# Reading a minibinder interface, mutation by mutation

The target is a putative Se/S carrier protein-like domain-containing protein from Bacillota, and the sequence used here may be a single domain of it.

Target sequence: MIYIATFYSHFGAIRFKKKCIADGLSASVMPVPRSLSTSCGTCVTFTVSEEYCLDKNINEEIEQIVCVEENRYRQIYQASDS

Starting minibinder, 74 residues: SNSGITEEQVEEIVQEIREKHRRMERIRKIMKANGEEVSDDEIYEVIYALMLQQLPKFPEERIERLTREIVNEQ

Co-folded model of the target and the binder:
């Protein structure tokens, strides 16, 4: 499954990408898709294996995480901050 | 050469991104002092993504050149 994580800051994106790479995941920084509303214009796209636990890897830098489907983004996490 | 954006608008976008890069470098120094390393390639990827987001109709080669000009300005 392919996911997109968005962040409150550019450094949050960098940290998350580094963690993904350290965990053996494929991850890249990219511009945020226009259909996603975000605090900063940078996101991380990453691929998750069945052993990757998303809820253990959520931190205060992450604004939202969506799953990329054929014709939509399905939100799987959204921070409660405004 | 004849997109919908003027050279003045391009220069304004590049300057805004240059200021963001400058702030990122100041924060990068603070992070390093606290034991957190951020590589030049990681900064490049972020600046490249910002440039492409603001100038989506530019060819990749032009985005790369503008990005290198910003990150190598130091």
């Amino acid at each position: 499954m392919i996911y997109i994580a968005t962040f409150y800051s550019h450094f949050g994106a960098i940290r998350f990408k580094k963690k993904c790479i350290a965990d053996g995941l494929s991850a890249s920084v990219m511009p945020v898709p226009r259909s996603l509303s975000t605090s900063c214009g940078t996101c991380v796209t990453f691929t998750v294996s069945e052993e990757y636990c998303l809820d253990k890897n959520i931190n205060e830098e992450i604004e939202q995480i969506v799953c990329v489907e054929e014709n939509r983004y399905r939100q799987i996490y959204q921070a409660s901050d405004s | 050469s004849n997109s919908g954006i003027t050279e003045e608008q391009v220069e304004e976008i590049v300057q805004e991104i240059r200021e963001k890069h400058r702030r990122m470098e100041r924060i990068r120094k603070i992070m390093k002092a606290n034991g957190e390393e951020v590589s030049d390639d990681e900064i490049y990827e972020v600046i490249y993504a910002l440039m492409l987001q603001q100038l989506p109709k530019f060819p990749e080669e032009r985005i790369e050149r503008l990005t290198r000009e910003i990150v190598n300005e130091q």

The site on the target includes a helical stretch bearing His10, Phe11 and Ile14, along with the positively charged Arg15, Lys17 and Lys18. Nearby lie Met30 and Pro31 on a strand and Gly41 in a loop. The binder meets this surface with its first two helices and the loop between them.

All structures and binding effects described here are computed, and none has been measured. Each trial makes a mutation in the parent, meaning the best design so far, and is judged against it.

## 1. Threonine in place of Val46

Val46, on the binder's second helix, rests against the target's His10 and Ile14. What happens when threonine, similar in shape but polar, takes its place?

Prediction: The mutation is predicted to weaken binding, and the parent stays. The variant has no reliably modelled pose, so its contacts are unknown. A hydroxyl probably suits the nonpolar surface of Ile14 less well than the methyl group it replaces.

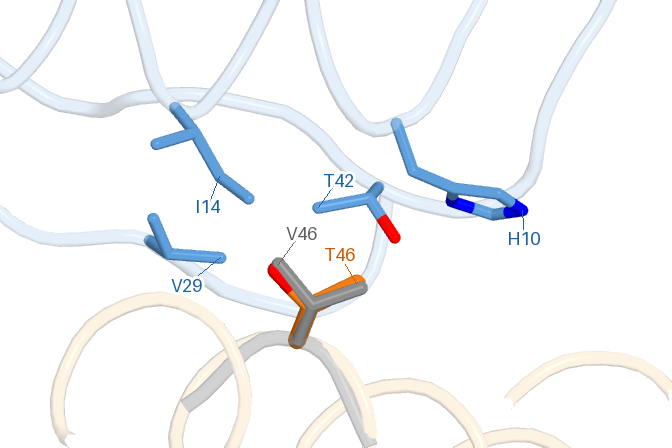
Threonine (orange) in place of Val46 (gray), overlaid on the parent's pose, with the target's His10, Ile14, Val29 and Thr42 in blue. In every panel, a dashed line is a polar contact in that particular model; a bond that most other predictions lack is treated as absent in the text.

## 2. Glutamate in place of Lys20

Lys20, on the binder's first helix, makes no consistent contact with the target. What does reversing its charge with glutamate do?

Prediction: Predicted affinity is higher, and this variant becomes the parent. Glu20 lies against the target's His10 and hydrogen bonds to it, while the binder's Leu50 gains contact with the target's Thr42. A carboxylate can accept a hydrogen bond from a histidine ring, which lysine cannot, and this likely contributes to the gain.

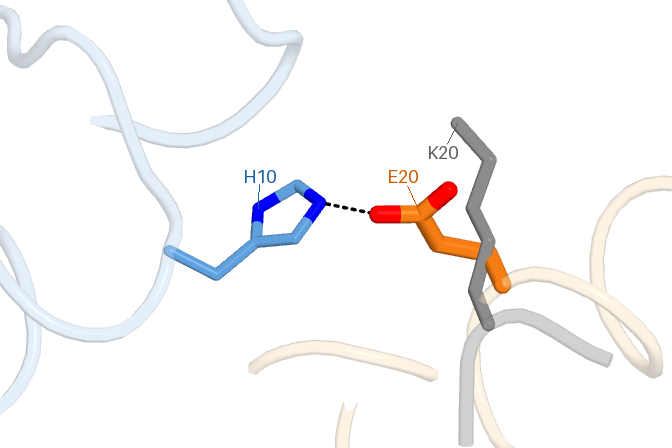
Glutamate in place of Lys20, with the target's His10.

## 3. Aspartate in place of Glu36

Glu36, in the loop after the binder's first helix, leans on the target's Arg15 and forms a salt bridge with it. How does aspartate, equally charged but one carbon shorter, compare?

Prediction: The mutation is predicted to destabilize the complex greatly and is dropped. The binder cannot be placed with confidence. One possible reason is that the shorter side chain no longer brings its charge close enough to Arg15.

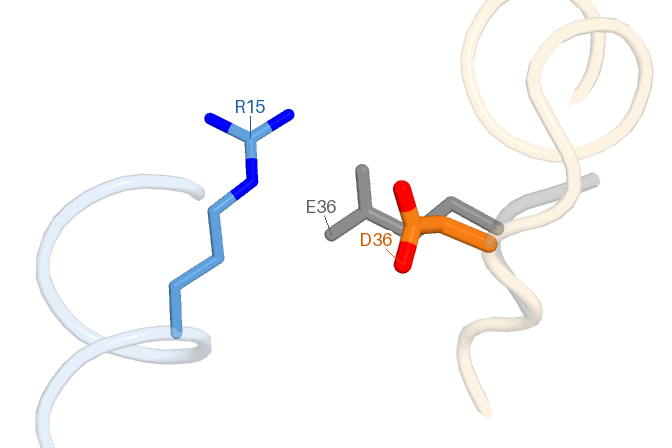
Aspartate in place of Glu36, overlaid on the parent's pose, with the target's Arg15.

## 4. Glutamate in place of Leu52

Leu52, on the binder's second helix, only grazes the target's Pro31 in the parent. What follows from putting a charged glutamate here?

Prediction: The change is computed to be highly unfavorable, so leucine stays. No dependable pose emerges, and so light a contact hardly explains so large a loss. Leucine may support the binder's own fold, or a charge may be costly beside the nonpolar proline.

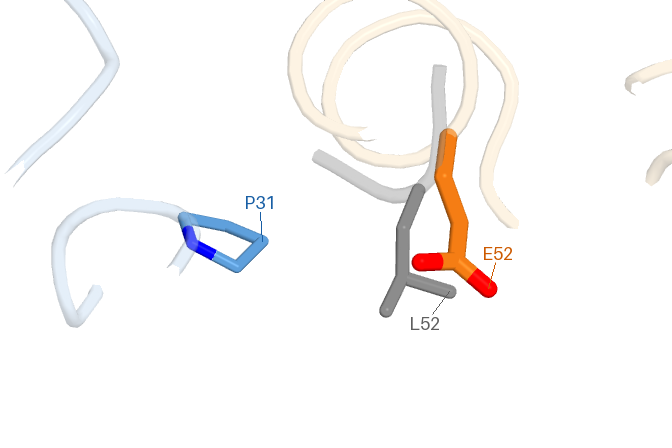
Glutamate in place of Leu52, with the target's Pro31.

## 5. Leucine in place of Ile63

Ile63 sits on the binder's third helix and has no lasting contact with the target. Does its isomer leucine make a difference?

Prediction: Predicted affinity is about the same, and the parent is kept. Leu63 does not engage the target either, and the binder presumably accommodates both hydrophobic shapes.

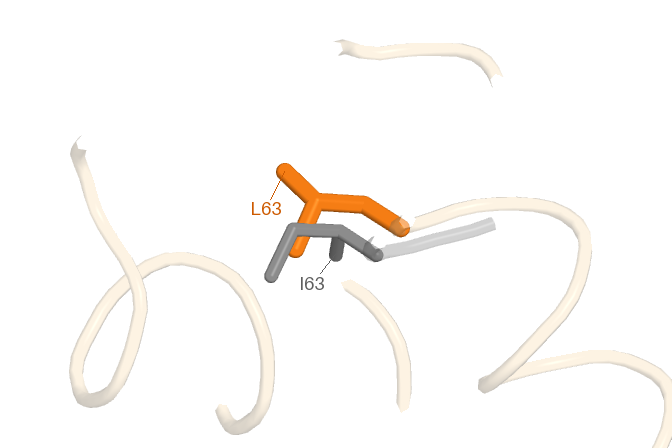
Leucine in place of Ile63, with no target residue near enough to draw.

## 6. Threonine in place of Glu37

The binder's loop residue Glu37 makes a backbone hydrogen bond to the target's Lys18. What is the effect of a smaller, uncharged threonine?

Prediction: The mutation is computed to be roughly neutral and is not carried forward. Thr37 makes the same hydrogen bond. Because that bond uses the backbone, the side chain probably matters little to it.

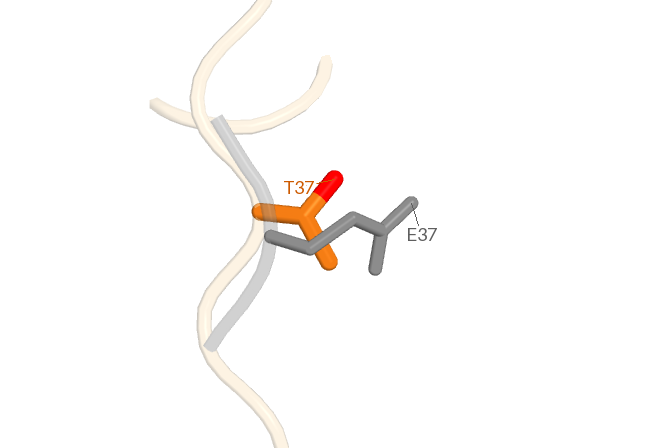
Threonine in place of Glu37, with no target residue close enough to be shown.

## 7. Glutamine in place of Glu36

The binder's loop still pairs Glu36 with the target's Arg15, through close contact and a salt bridge. How does glutamine, with the same length and no charge, fare?

Prediction: Predicted affinity is far lower, and Glu36 remains. The pose is too uncertain to read contacts from. Together with the aspartate result, this suggests that the present parent needs both reach and negative charge at this position.

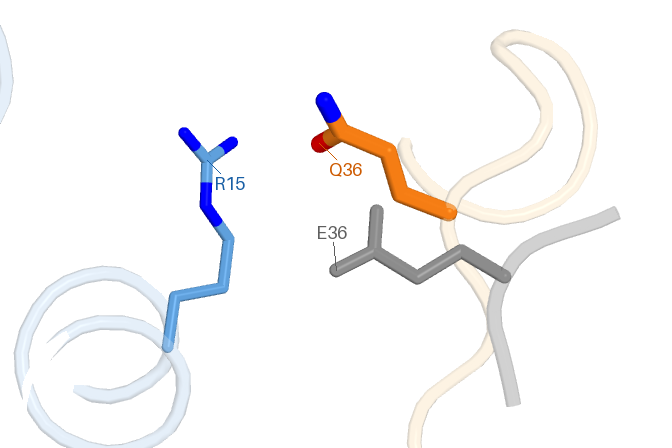
Glutamine in place of Glu36, with the target's Arg15.

## 8. Isoleucine in place of Glu20

Glu20, on the binder's first helix, touches the target's His10 and hydrogen bonds to it. What if hydrophobic isoleucine faces the ring instead?

Prediction: This is predicted to weaken binding, so the parent keeps Glu20. The variant yields no trustworthy placement on the target. Isoleucine's side chain cannot hydrogen bond, and since glutamate outperforms both it and lysine, an acceptor seems to be what suits this spot.

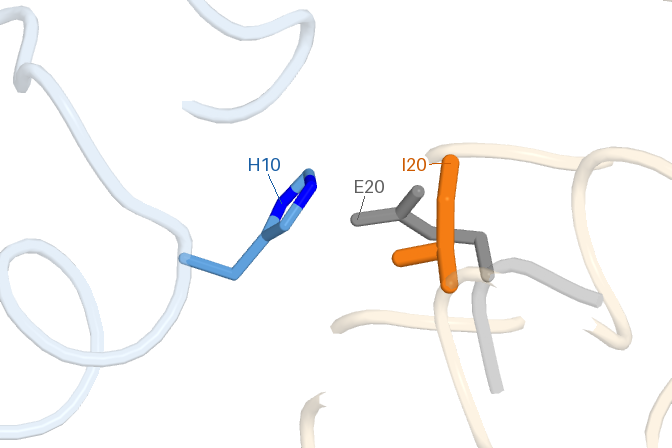
Isoleucine in place of Glu20, with the target's His10.

## 9. Arginine in place of Met31

Met31, on the binder's first helix, lies against the target's Phe11. What comes of exchanging it for a long, positively charged arginine?

Prediction: The mutation is predicted to strengthen binding greatly, and the variant becomes the parent. Arg31 keeps the contact with Phe11 and adds a salt bridge to the target's Glu61. The binder's Arg28 also settles against Phe11. Arginine likely works because its hydrocarbon stem stands in for methionine while its tip reaches an opposite charge.

Meanwhile, the binder's Glu36 loses both its contact and its salt bridge with the target's Arg15. A pairing that seems important in one parent may therefore be dispensable in another, or Glu36 may matter for a reason the contacts do not reveal.

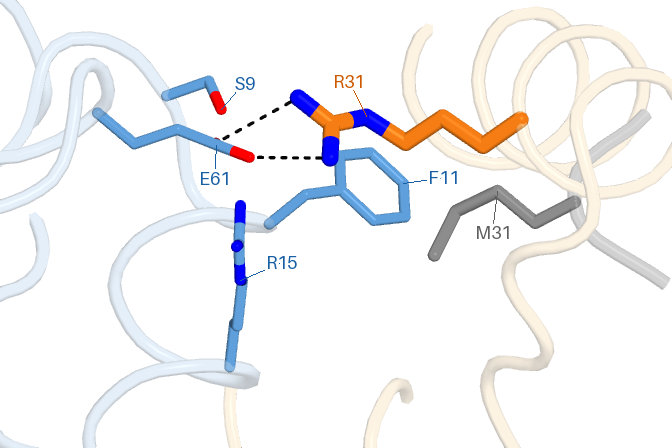
Arginine in place of Met31, with the target's Ser9, Phe11, Arg15 and Glu61.

## 10. Glycine in place of Gln53

In the current parent, Gln53 on the second helix rests on the target's Pro31. What happens when glycine removes the side chain altogether?

Prediction: The change is predicted to stabilize the complex and is carried forward. Gly53 only brushes Pro31, and no new interaction appears, so the contacts do not explain the gain. Removing bulk might let the helix sit more comfortably against the target.

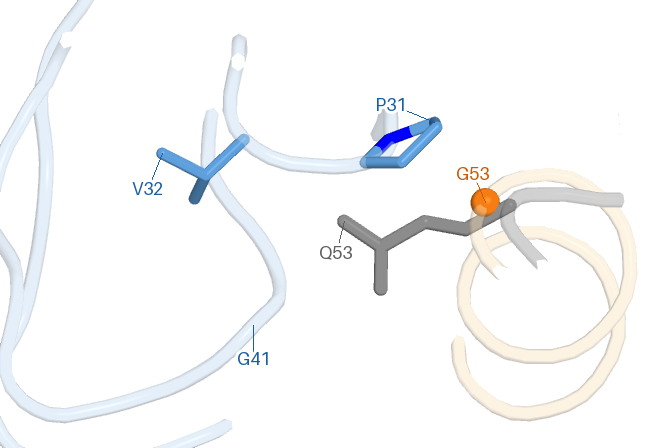
Glycine in place of Gln53, with the target's Pro31, Val32 and Gly41.

## 11. Valine in place of Ile5

Ile5 lies in a loop near the binder's amino terminus, without a persistent target contact. Does trimming it to valine matter?

Prediction: Computed binding is essentially unchanged, and the parent stands. Val5 also has no regular partner on the target, so the missing carbon probably costs the interface nothing.

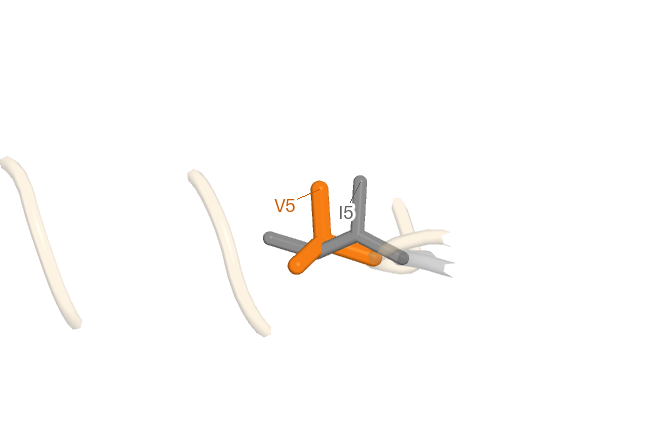
Valine in place of Ile5, with no target residue within drawing range.

## 12. Glutamate in place of Gln9

Gln9, early in the binder's first helix, has no stable interaction with the target. What does adding a negative charge with glutamate do?

Prediction: Predicted affinity stays about level, so Gln9 is retained. Glu9 finds no steady partner on the target, whose positive residues are presumably too distant to matter.

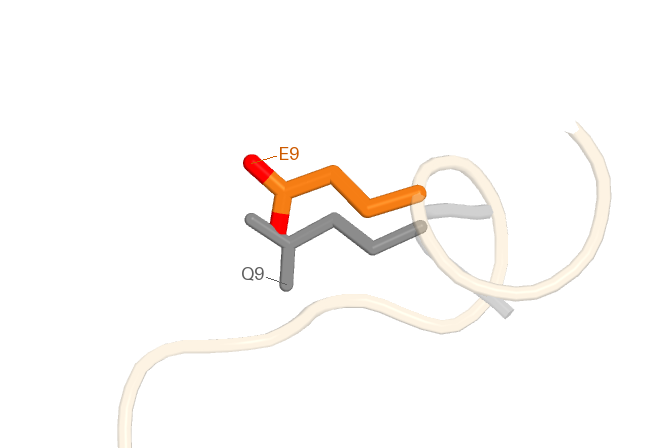
Glutamate in place of Gln9, with no target residue near enough to appear.

## 13. Arginine in place of Glu11

The binder's Glu11, also on the first helix, makes no sustained contact with the target. How does a switch to positively charged arginine play out?

Prediction: The reversal is computed to be about neutral and is not adopted. Arg11 forms no lasting target contact either. Unlike the binder's Arg31, it apparently has no acidic target residue within reach.

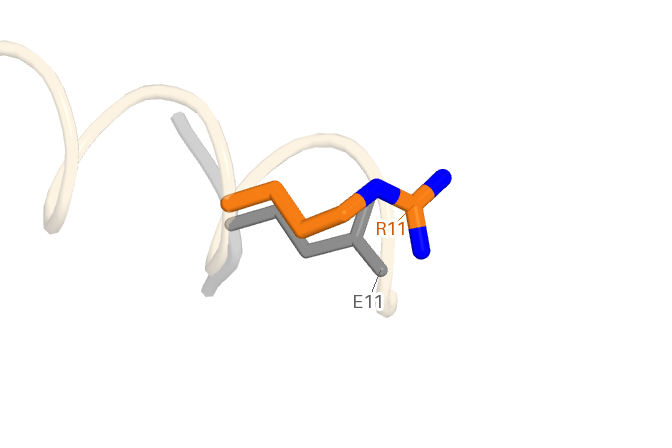
Arginine in place of Glu11, with no target residue close enough to draw.

## 14. Arginine in place of Glu64

Glu64 belongs to the binder's third helix and does not reliably touch the target. What does arginine do in this setting?

Prediction: The predicted stability of the complex is much the same, and the parent is unchanged. Arg64 remains outside the interface, which is probably why either charge serves.

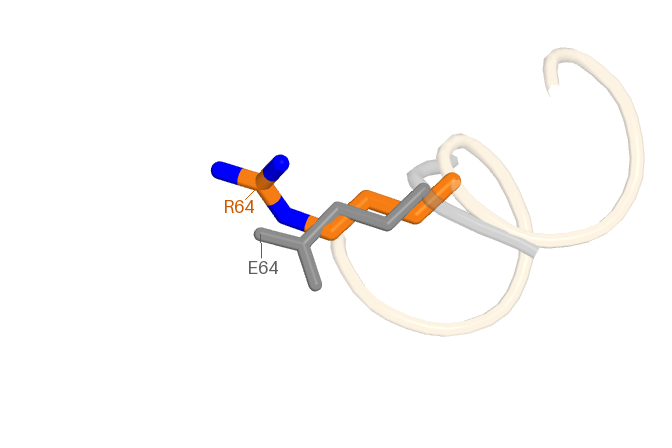
Arginine in place of Glu64, with no target residue near enough to show.

## 15. Asparagine in place of Glu16

Glu16, on the binder's first helix, lacks a regular target contact. Does the shorter, neutral asparagine shift the balance?

Prediction: Modelled affinity is about the same, and Glu16 stays. Asn16 does not engage the target. Asparagine is generally less suited to helices than glutamate, but this helix appears to tolerate it.

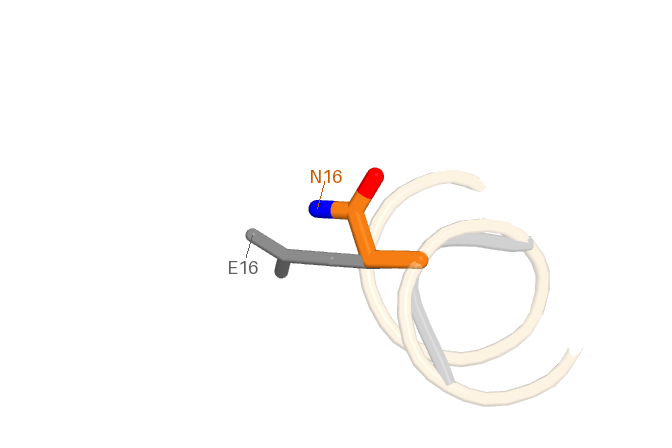
Asparagine in place of Glu16, with no target residue close enough to include.

## 16. Aspartate in place of Leu50

Leu50, on the binder's second helix, nestles against the target's His10, Gly41 and Thr42. How does a small, charged aspartate fare among these neighbors?

Prediction: The mutation is computed to be unfavorable, and leucine is kept. Asp50 touches His10 and hydrogen bonds to it, and makes a backbone hydrogen bond to Thr42. The binder's Val46 gains contact with the target's Val29 and Thr42, including a backbone hydrogen bond to the latter, while the binder's Glu45 stops resting against the target's Lys17.

The new hydrogen bonds probably fail to repay the cost of stripping water from a carboxylate and giving up leucine's nonpolar bulk.

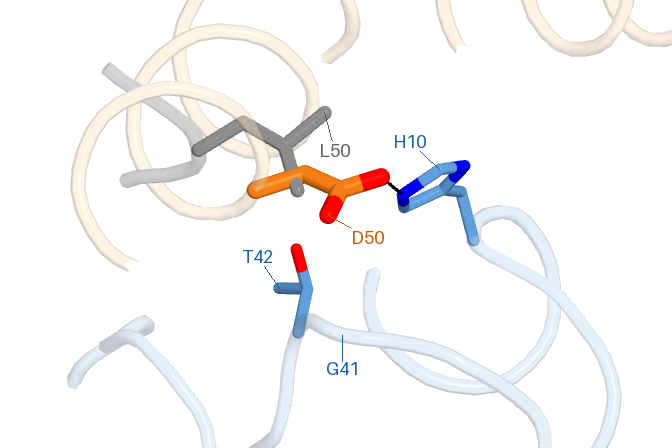
Aspartate in place of Leu50, with the target's His10, Gly41 and Thr42.

## 17. Arginine in place of Ala49

Ala49, on the binder's second helix, sits against the target's Met30. What happens when the much larger arginine replaces it?

Prediction: Predicted affinity is much lower, and the mutation is discarded. Arg49 stretches across the target's Val29, Met30 and Pro31 and hydrogen bonds to the backbone of Val29. The binder's Ile43 gains contact with the target's Phe11, while its Glu45 no longer lies against the target's Lys17.

These contacts alone do not account for the loss. A bulky, charged side chain may crowd a place where the helix approaches the target's strand closely.

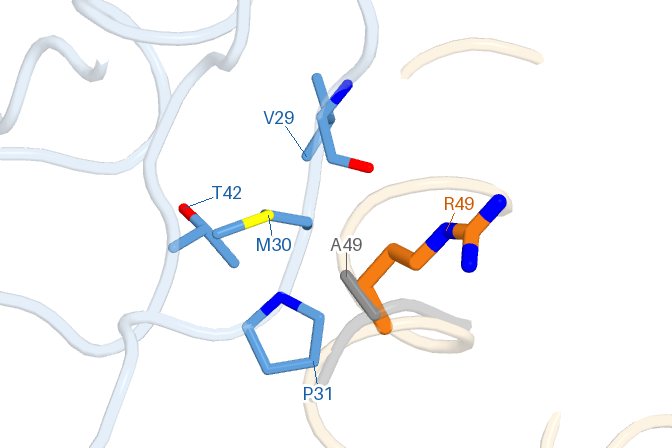
Arginine in place of Ala49, with the target's Val29, Met30, Pro31 and Thr42.

## The resulting design

The best design carries glutamate in place of Lys20, arginine in place of Met31 and glycine in place of Gln53. Its predicted affinity is far higher than that of the starting design, and its interface is modelled with confidence.

Final sequence: SNSGITEEQVEEIVQEIREEHRRMERIRKIRKANGEEVSDDEIYEVIYALMLGQLPKFPEERIERLTREIVNEQ

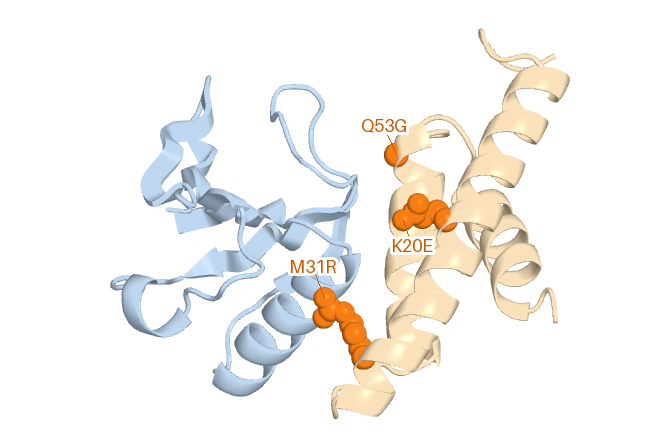
The whole final complex, with the target in pale blue, the binder in pale orange and the side chains that differ from the start as orange spheres.

## What this target wants from a binder

The predictions favor a largely nonpolar center. In the final model, the binder's Met24, Ile27 and Val38, joined by Arg28 and Arg31, surround the target's Phe11. The binder's Val46 covers the target's His10 and Ile14, and its Leu50 meets His10, Gly41 and Thr42.

Around that center, they favor charged side chains that reach a specific partner: glutamate at binder position 20 for the target's His10, and arginine at 31 for the target's Glu61. The binder's Glu42 and Glu45 form salt bridges with the target's Lys18 and Lys17, respectively, though neither is tested by mutation. Near the target's Met30 and Pro31, the favored binder residues at 49 and 53 are small, alanine and glycine.

The predictions argue against threonine at binder position 46, isoleucine at 20, arginine at 49 and an acidic residue in place of Leu50 or Leu52. Glu36 is safest left alone, although its replacements are tested only before Arg31 arrives. The mutations tried away from the interface change little, and an added hydrogen bond does not by itself mean higher predicted affinity.